# Reading an interface: a minibinder for H/ACA ribonucleoprotein complex subunit 2

Our target is eukaryotic H/ACA ribonucleoprotein complex subunit 2, part of the machinery that converts uridine in RNA to pseudouridine. The site combines helical surfaces, bearing both charged and nonpolar side chains, with neighbouring loops and strands.

Target sequence: MDDVSPKAYPLAEQKLTQDILNLVSQAYSYSQLKKGANESTKSLNRGLSEFIVMAADTQPLEILLHLPLLCEDKNVPYVFVRSKQALGRACGVNRPVVACSVMSKDGSQLKQQIQDIQKRIEKLLI

Starting minibinder, 80 residues: DEEYYREIALEFIEIAMGASDEEIEELYELLRANPRVRDAFAEIMFFDEDEYDEEDILNQLRGLQRYGRREEAERRAARR

Computed backbone of the complex, before any changes:
């Protein structure tokens, strides 16, 4: 039985997790990523976020839990993945990352992939 | 002692989740007055950030408060 907090909702299953992390890595490469819970809060408030990814193994998890509320206010999809280490690697760093924001960019080569992930996340949130 | 200040910072996080607006301002001033506690708090809140400033500290305290208020409201509703 996994020890994931029920507050880390919604939690992406394995296939969606891999697709999210792949897209995060591409967003990093195209300079369409902000990493950090604080930077994610700022980009949400500025209306620049396409979706938010958080790590369910964050300790303490409560440092992230205003982000779902803010995402709901801004109508931005959000999702948890299991591992802050995996998220950190997707964000292009050799340290854990507990939250990141995939950013809006006009003319982005990632637009279709971002829209596909947004729809998949929205199906989890119902 | 880093562990000592980390434990105090964790208590600040708990207090912030139940804090009034006035108490958030008091917590913020206490962090400013106590750099070792502030640095421990920032290590918890911003370890995956490149930079942060004083406004970021206050904003994170307010985020904790917002989450805590939502949790308390849900607990009160469930008591019925």
């Amino acid at each position: 039985m996994d020890d994931v907090s029920p507050k880390a909702y919604p939690l992406a299953e394995q296939k969606l997790t891999q697709d999210i992390l792949n897209l995060v890595s591409q967003a990093y490469s195209y300079s369409q990523l902000k990493k950090g819970a604080n930077e994610s809060t700022k980009s949400l408030n500025r209306g620049l976020s396409e979706f938010i990814v958080m790590a369910a193994d964050t300790q303490p998890l409560e440092i992230l839990l205003h982000l779902p509320l803010l995402c709901e206010d801004k109508n931005v999809p959000y999702v948890f993945v299991r591992s802050k280490q995996a998220l950190g690697r997707a964000c292009g760093v050799n340290r854990p990352v507990v939250a990141c924001s995939v950013m809006s960019k006009d003319g982005s080569q990632l637009k279709q992939q971002i829209q596909d992930i947004q729809k998949r996340i929205e199906k989890l949130l119902i | 002692d880093e562990e000592y200040y980390r434990e105090i910072a964790l208590e600040f996080i708990e207090i912030a989740m139940g804090a009034s607006d006035e108490e958030i301002e008091e917590l913020y001033e206490l962090l400013r007055a106590n750099p070792r506690v502030r640095d421990a708090f920032a290590e918890i809140m911003f370890f995956d950030e490149d930079e942060y400033d004083e406004e970021d500290i206050l904003n994170q305290l307010r985020g904790l408060q917002r989450y805590g208020r939502r949790e308390e409201a849900e607990r009160r509703a469930a008591r019925r």

The binder's loop between helices 3 and 4 lies against target G36–E39 and R95–V98. Binder helices 1 and 3 meet target P60, E62 and I63, while helix 4 reaches target K7, N38, K42, L65, L69 and D73.

All structures and binding effects here are computed predictions, not measurements. Each round tests one or more swaps against the working design, the best version so far.

## Round 1: E49→S

Problem: In the prediction, does E49→S in the binder's loop help or hurt?

Solution: It helps, and S49 enters the working design. Glutamate hydrogen-bonds to the backbone of target A37, N38 and E39, but brings its negative charge close to that of E39. Serine keeps a hydrogen bond to E39, and binder D48 gains contacts with target G36, A37 and V98. The smaller, neutral residue probably relieves repulsion and makes room for its neighbour, outweighing lost packing on target P60 and P96.

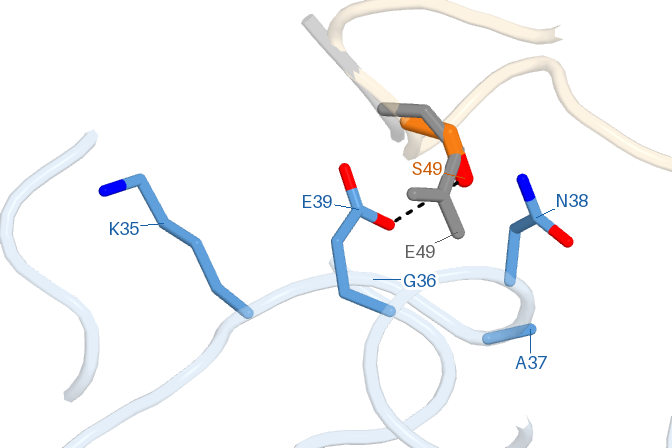
E49→S beside target K35–E39, with the old side chain gray, the new one orange and target residues blue. Throughout, dashed lines are the polar contacts of just the one model drawn; the text follows the consensus of the predictions, so the two can differ.

## Round 2: Y67→Q

Problem: Say we engineer Y67→Q into binder helix 4. Gain, loss, or no real change in predicted binding?

Solution: A large loss, so Y67 stays. Tyrosine rests against target L65 and hydrogen-bonds to target K7. Glutamine touches target L65 and E62 but loses the bond to K7. The rigid ring likely supplies both a packing surface and a well-placed hydroxyl.

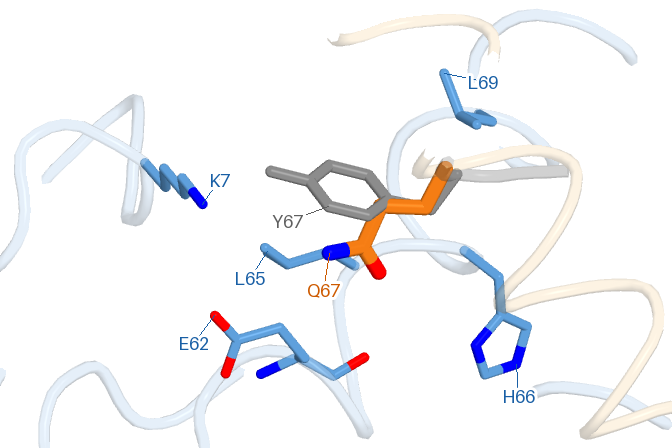
Y67→Q among target K7, E62, L65, H66 and L69.

## Round 3: D50→E

Problem: Predict the direction in which the loop swap D50→E shifts affinity for the target.

Solution: Neither direction; computed affinity is about the same, and we keep D50. The longer glutamate retains a backbone hydrogen bond to target E39 but loses both the salt bridge to target R95 and the close approach to E39's like charge. These effects may cancel.

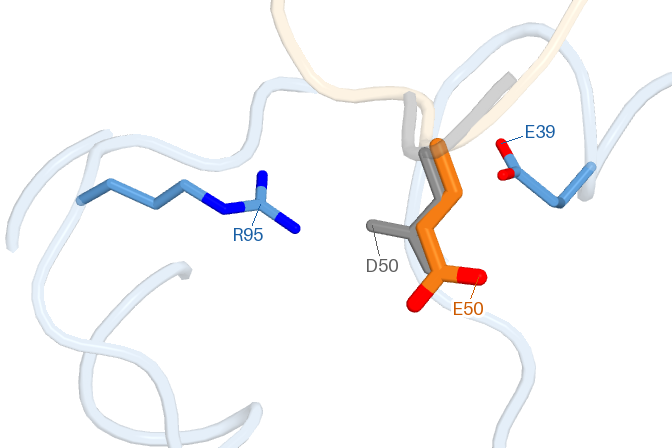
D50→E with target E39 and R95.

## Round 4: S49→N

Problem: Is the target predicted to be bound less tightly after S49→N in the loop?

Solution: Yes, much less tightly, so S49 remains. Asparagine trades serine's hydrogen bond to target E39 for packing on target G36 and N38 and bonds to the N38 and E39 backbone. Meanwhile, binder D48 loses contacts with target R95 and V98, and binder D50 loses its bond to E39. Like glutamate, this larger residue seems to make contacts at its neighbours' expense.

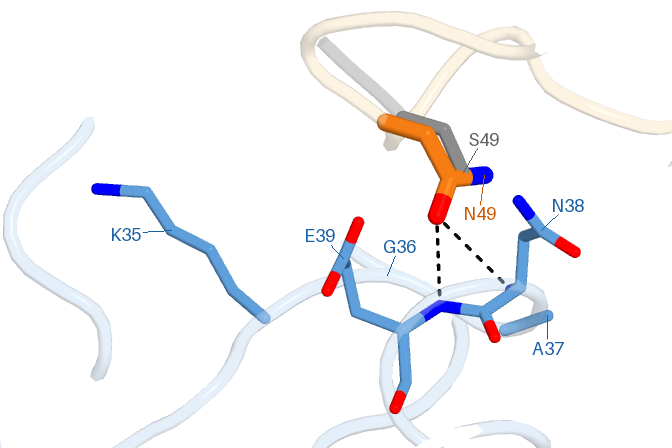
S49→N alongside target K35–E39.

## Round 5: D56→S

Problem: Could you tell me whether D56→S, in helix 4, loses or gains affinity relative to the working design?

Solution: It loses predicted affinity, and D56 stays. Both residues hydrogen-bond to target N38, but aspartate also packs against it and forms a salt bridge with target K42. Neutral serine cannot replace that charge pair, which probably explains the cost.

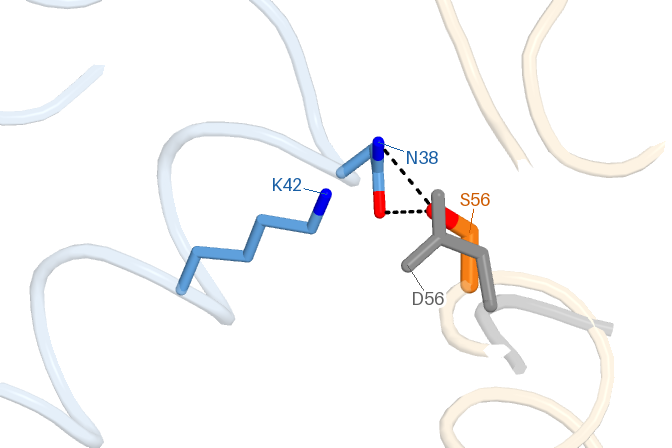
D56→S with target N38 and K42.

## Round 6: M17→R

Problem: Does M17→R, in helix 1, help or hurt modelled binding?

Solution: It hurts, so we keep M17. Methionine lies against target E62. Arginine preserves that contact and adds a salt bridge to E62, but also brings positive charge near target K7. Repulsion, along with the cost of stripping water from a charged group, may outweigh the new attraction.

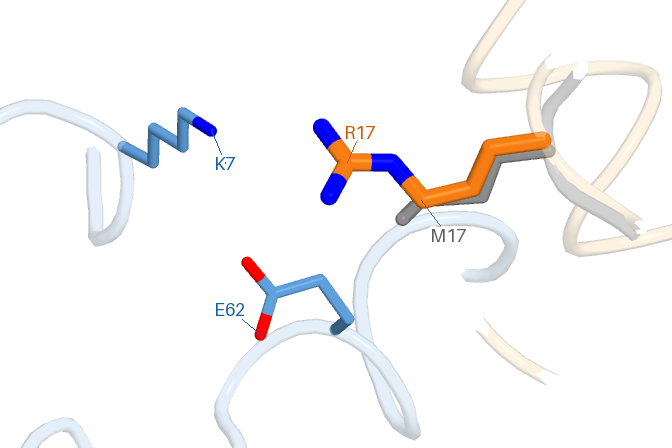
M17→R with target K7 and E62.

## Round 7: M45→V

Problem: Suppose we build M45→V into helix 3. Gain, loss, or no real change?

Solution: A predicted gain, and V45 joins the working design. Either side chain touches target I63, but with valine, binder L10 regains its contact with target P60, and binder F47 with target P96. The compact, less flexible valine may let the surrounding surfaces settle together.

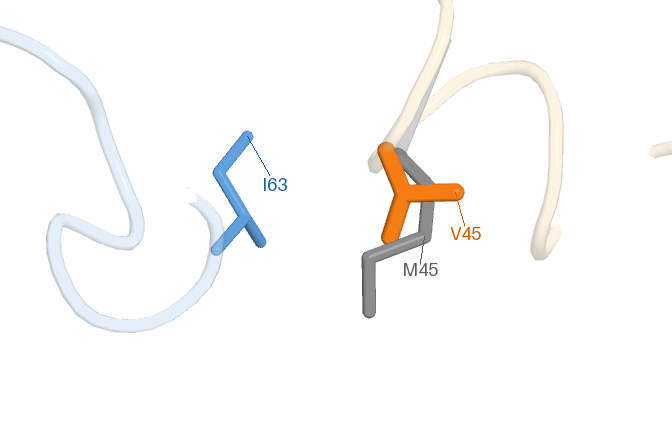
M45→V next to target I63.

## Round 8: I13→V

Problem: Which way do you expect I13→V, in helix 1, to shift affinity?

Solution: Neither way; predicted affinity is essentially unchanged, and the working design keeps I13. Isoleucine only grazes target P60 and I63, and valine makes no lasting contact. There is apparently little to lose by trimming it.

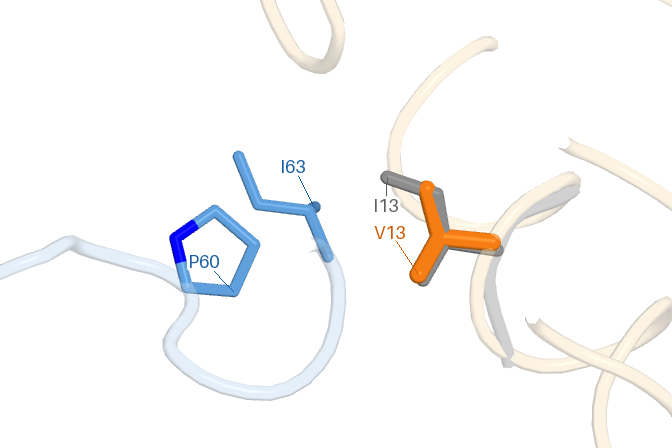
I13→V with target P60 and I63.

## Round 9: D48→N

Problem: Will the target be held less tightly after the loop swap D48→N?

Solution: Yes, far less tightly in the prediction, so D48 stays. Aspartate nestles against target G36, V97 and V98 and hydrogen-bonds to the backbone of target A37, V98 and A99, while its own backbone bonds to target R95. Asparagine holds none of these contacts, and binder S49 and D50 lose hydrogen bonds too.

Since the two side chains are similar in size, chemistry is the likely cause. A carboxylate accepts hydrogen bonds from backbone NH groups through both oxygens, whereas asparagine is uncharged and replaces one oxygen with a donor.

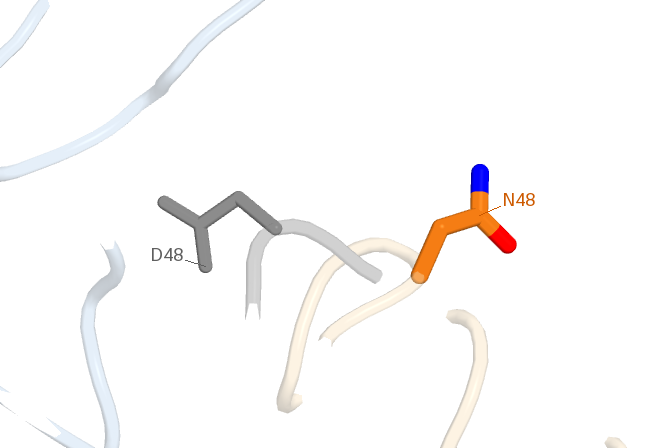
D48→N, with the old binder overlaid on the new pose and no target residue near enough to draw.

## Round 10: F47→E

Problem: Can anyone tell me whether the loop variant F47→E loses or gains affinity?

Solution: Neither, by the prediction, and the working design is unchanged. Phenylalanine covers target P96 and V98, while glutamate merely brushes target R95. That such a drastic swap is tolerated suggests the ring is dispensable.

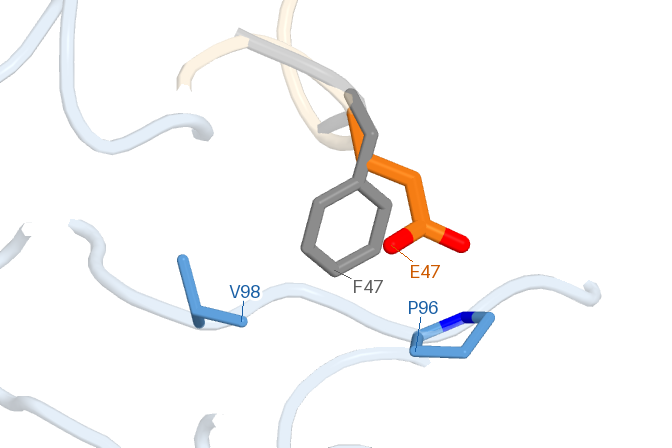
F47→E with target P96 and V98.

## Round 11: F47→W, Q60→N and Y67→R

Problem: Do F47→W in the loop and Q60→N and Y67→R in helix 4, taken together, help or hurt?

Solution: They hurt predicted binding badly, and none is kept. Tryptophan preserves packing on target P96 and V98 and adds target K84. Shortening binder Q60 removes its hydrogen bond to the backbone of target I63. Binder R67 touches target L65 and L69 and bonds to the L65 backbone, but lacks tyrosine's bond to target K7. This echoes round 2, although we cannot assign the loss to any one swap.

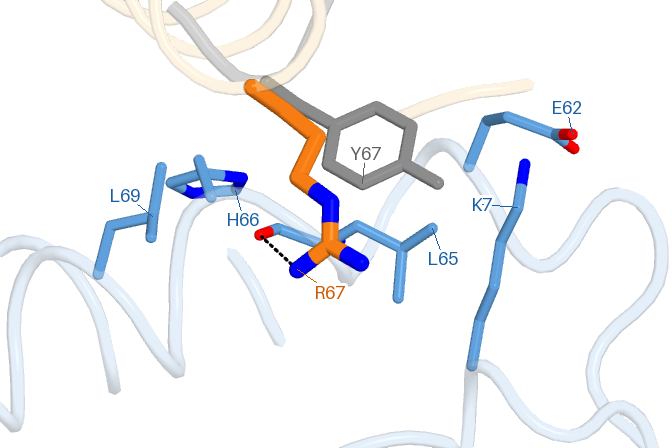
Y67→R among target K7, E62, L65, H66 and L69.

## Round 12: D50→P

Problem: Say we put D50→P into the loop. Gain, loss, or no real change in binding?

Solution: No real change is predicted, so D50 remains. Proline gives up aspartate's salt bridge to target R95 and backbone bond to target E39, but also removes the charge near E39, and binder S49 gains a bond to the backbone of target A37. As in round 3, this position seems to contribute little on balance.

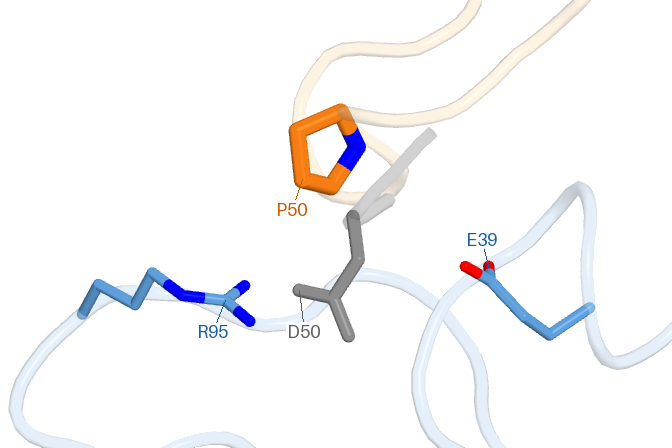
D50→P with target E39 and R95.

## Round 13: D48→M

Problem: Predict the direction in which D48→M, in the loop, moves affinity.

Solution: Downward; affinity is expected to drop, and we keep D48. Methionine only leans on target R95, and the hydrogen bonds to the backbone of target A37, V98 and A99 vanish. This again points to the carboxylate, though the contacts do not explain why methionine costs less than asparagine.

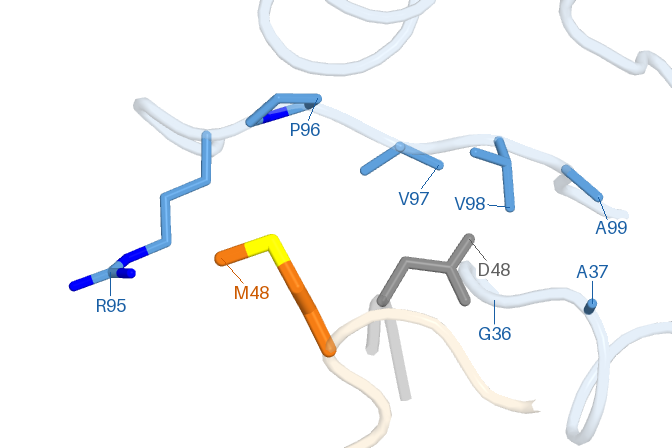
D48→M with target G36, A37 and R95–A99.

## Round 14: I13→V, F47→P and R80→Q

Problem: Will the target be bound less tightly after I13→V in helix 1, F47→P in the loop and R80→Q at the C-terminus?

Solution: No, it is predicted to be bound more tightly, and all three swaps enter the working design. Where phenylalanine touches target P96 and V98, proline touches target I63 and V98. Binder S49 and D50 lose hydrogen bonds, and binder D48 replaces D50 as the charge close to target E39.

Binder V13 and Q80 make no persistent target contact, and I13→V alone is neutral in round 8. Proline may usefully stiffen the loop, but no variant isolates it, so the credit belongs to the combination.

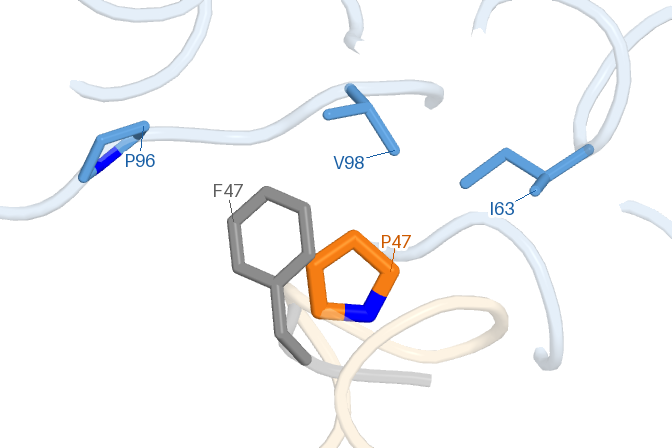
F47→P with target I63, P96 and V98.

## Round 15: A73→E

Problem: Would you tell me whether A73→E, in helix 4, loses or gains affinity against the working design?

Solution: Neither gain nor loss is predicted, and A73 stays. Neither alanine nor glutamate engages the target consistently, so the added charge presumably has no partner there.

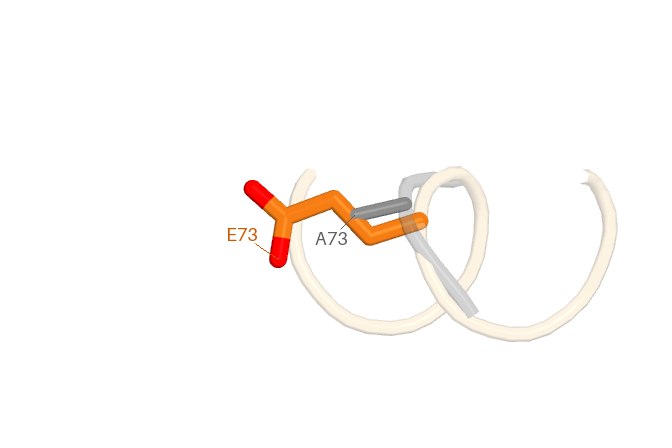
A73→E, with no target residue close enough to show.

## Round 16: I15→L

Problem: Does I15→L, in helix 1, help or hurt?

Solution: Neither; modelled binding is about the same, and we keep I15. Both residues lack a stable contact with the target, and exchanging these nonpolar isomers probably disturbs the binder very little.

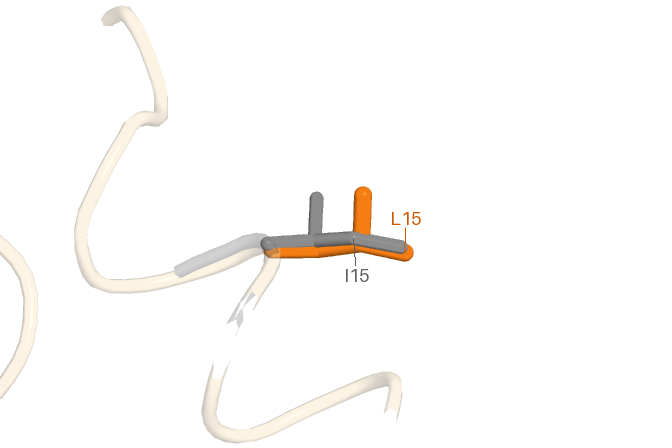
I15→L, with no target residue within drawing range.

## Round 17: F46→T

Problem: Say we engineer F46→T into the loop. Gain, loss, or no real change?

Solution: A large predicted loss, so F46 stays. Its ring lies against target N38, which threonine scarcely reaches. Binder Q60 also loses its bond to the backbone of target I63, so the ring may both cover N38 and help position helix 4.

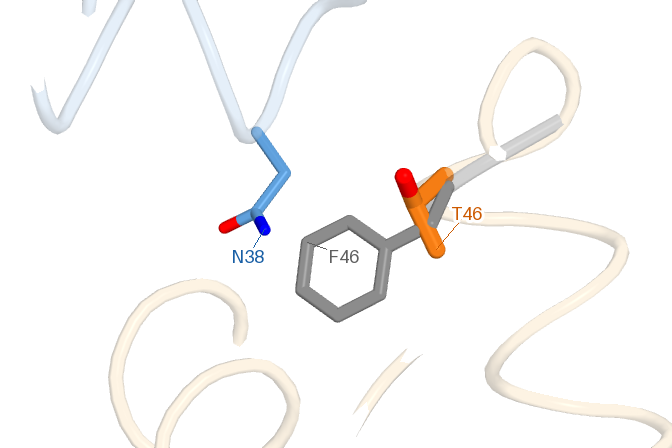
F46→T beside target N38.

## The resulting design

The best design comes from round 14 and carries I13→V, M45→V, F47→P, E49→S and R80→Q. It is predicted to bind far better than the start, and its interface is modelled with confidence.

Final sequence: DEEYYREIALEFVEIAMGASDEEIEELYELLRANPRVRDAFAEIVFPDSDEYDEEDILNQLRGLQRYGRREEAERRAARQ

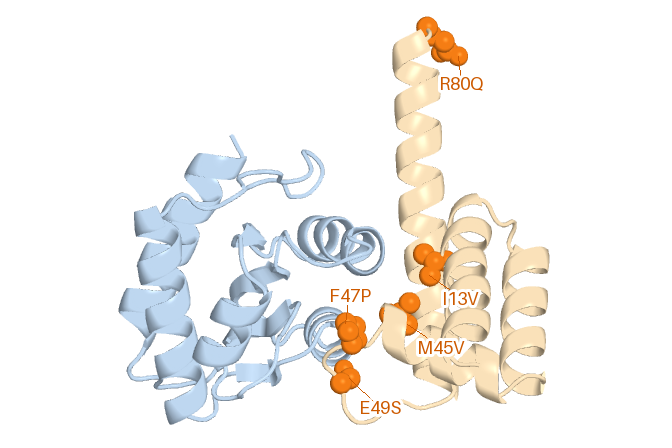
The final complex, with the target pale blue, the binder pale orange and side chains that differ from the start as orange spheres.

## What this target wants from a binder

In the binder's loop, the predictions favor aspartate at 48, bonding to the backbone of target A37, V98 and A99. Around it they favor a large ring at 46 against target N38 and a small, neutral serine at 49. Positions 47 and 50 are more tolerant, with proline at 47 favored as part of a combination.

On the binder's helices, they favor compact valine at 45 against target I63, an acid at 56 facing target K42, and tyrosine at 67 spanning target L65 and K7. The single swaps at binder positions 13, 15 and 73 make little predicted difference.

The predictions argue against removing the charge at binder 48 or 56, enlarging 49, giving up the ring at 46 or 67, and placing a positive charge at 17 near target K7. Above all, they favor side chains that suit their whole neighbourhood, because a new hydrogen bond or salt bridge may cost more nearby than it earns.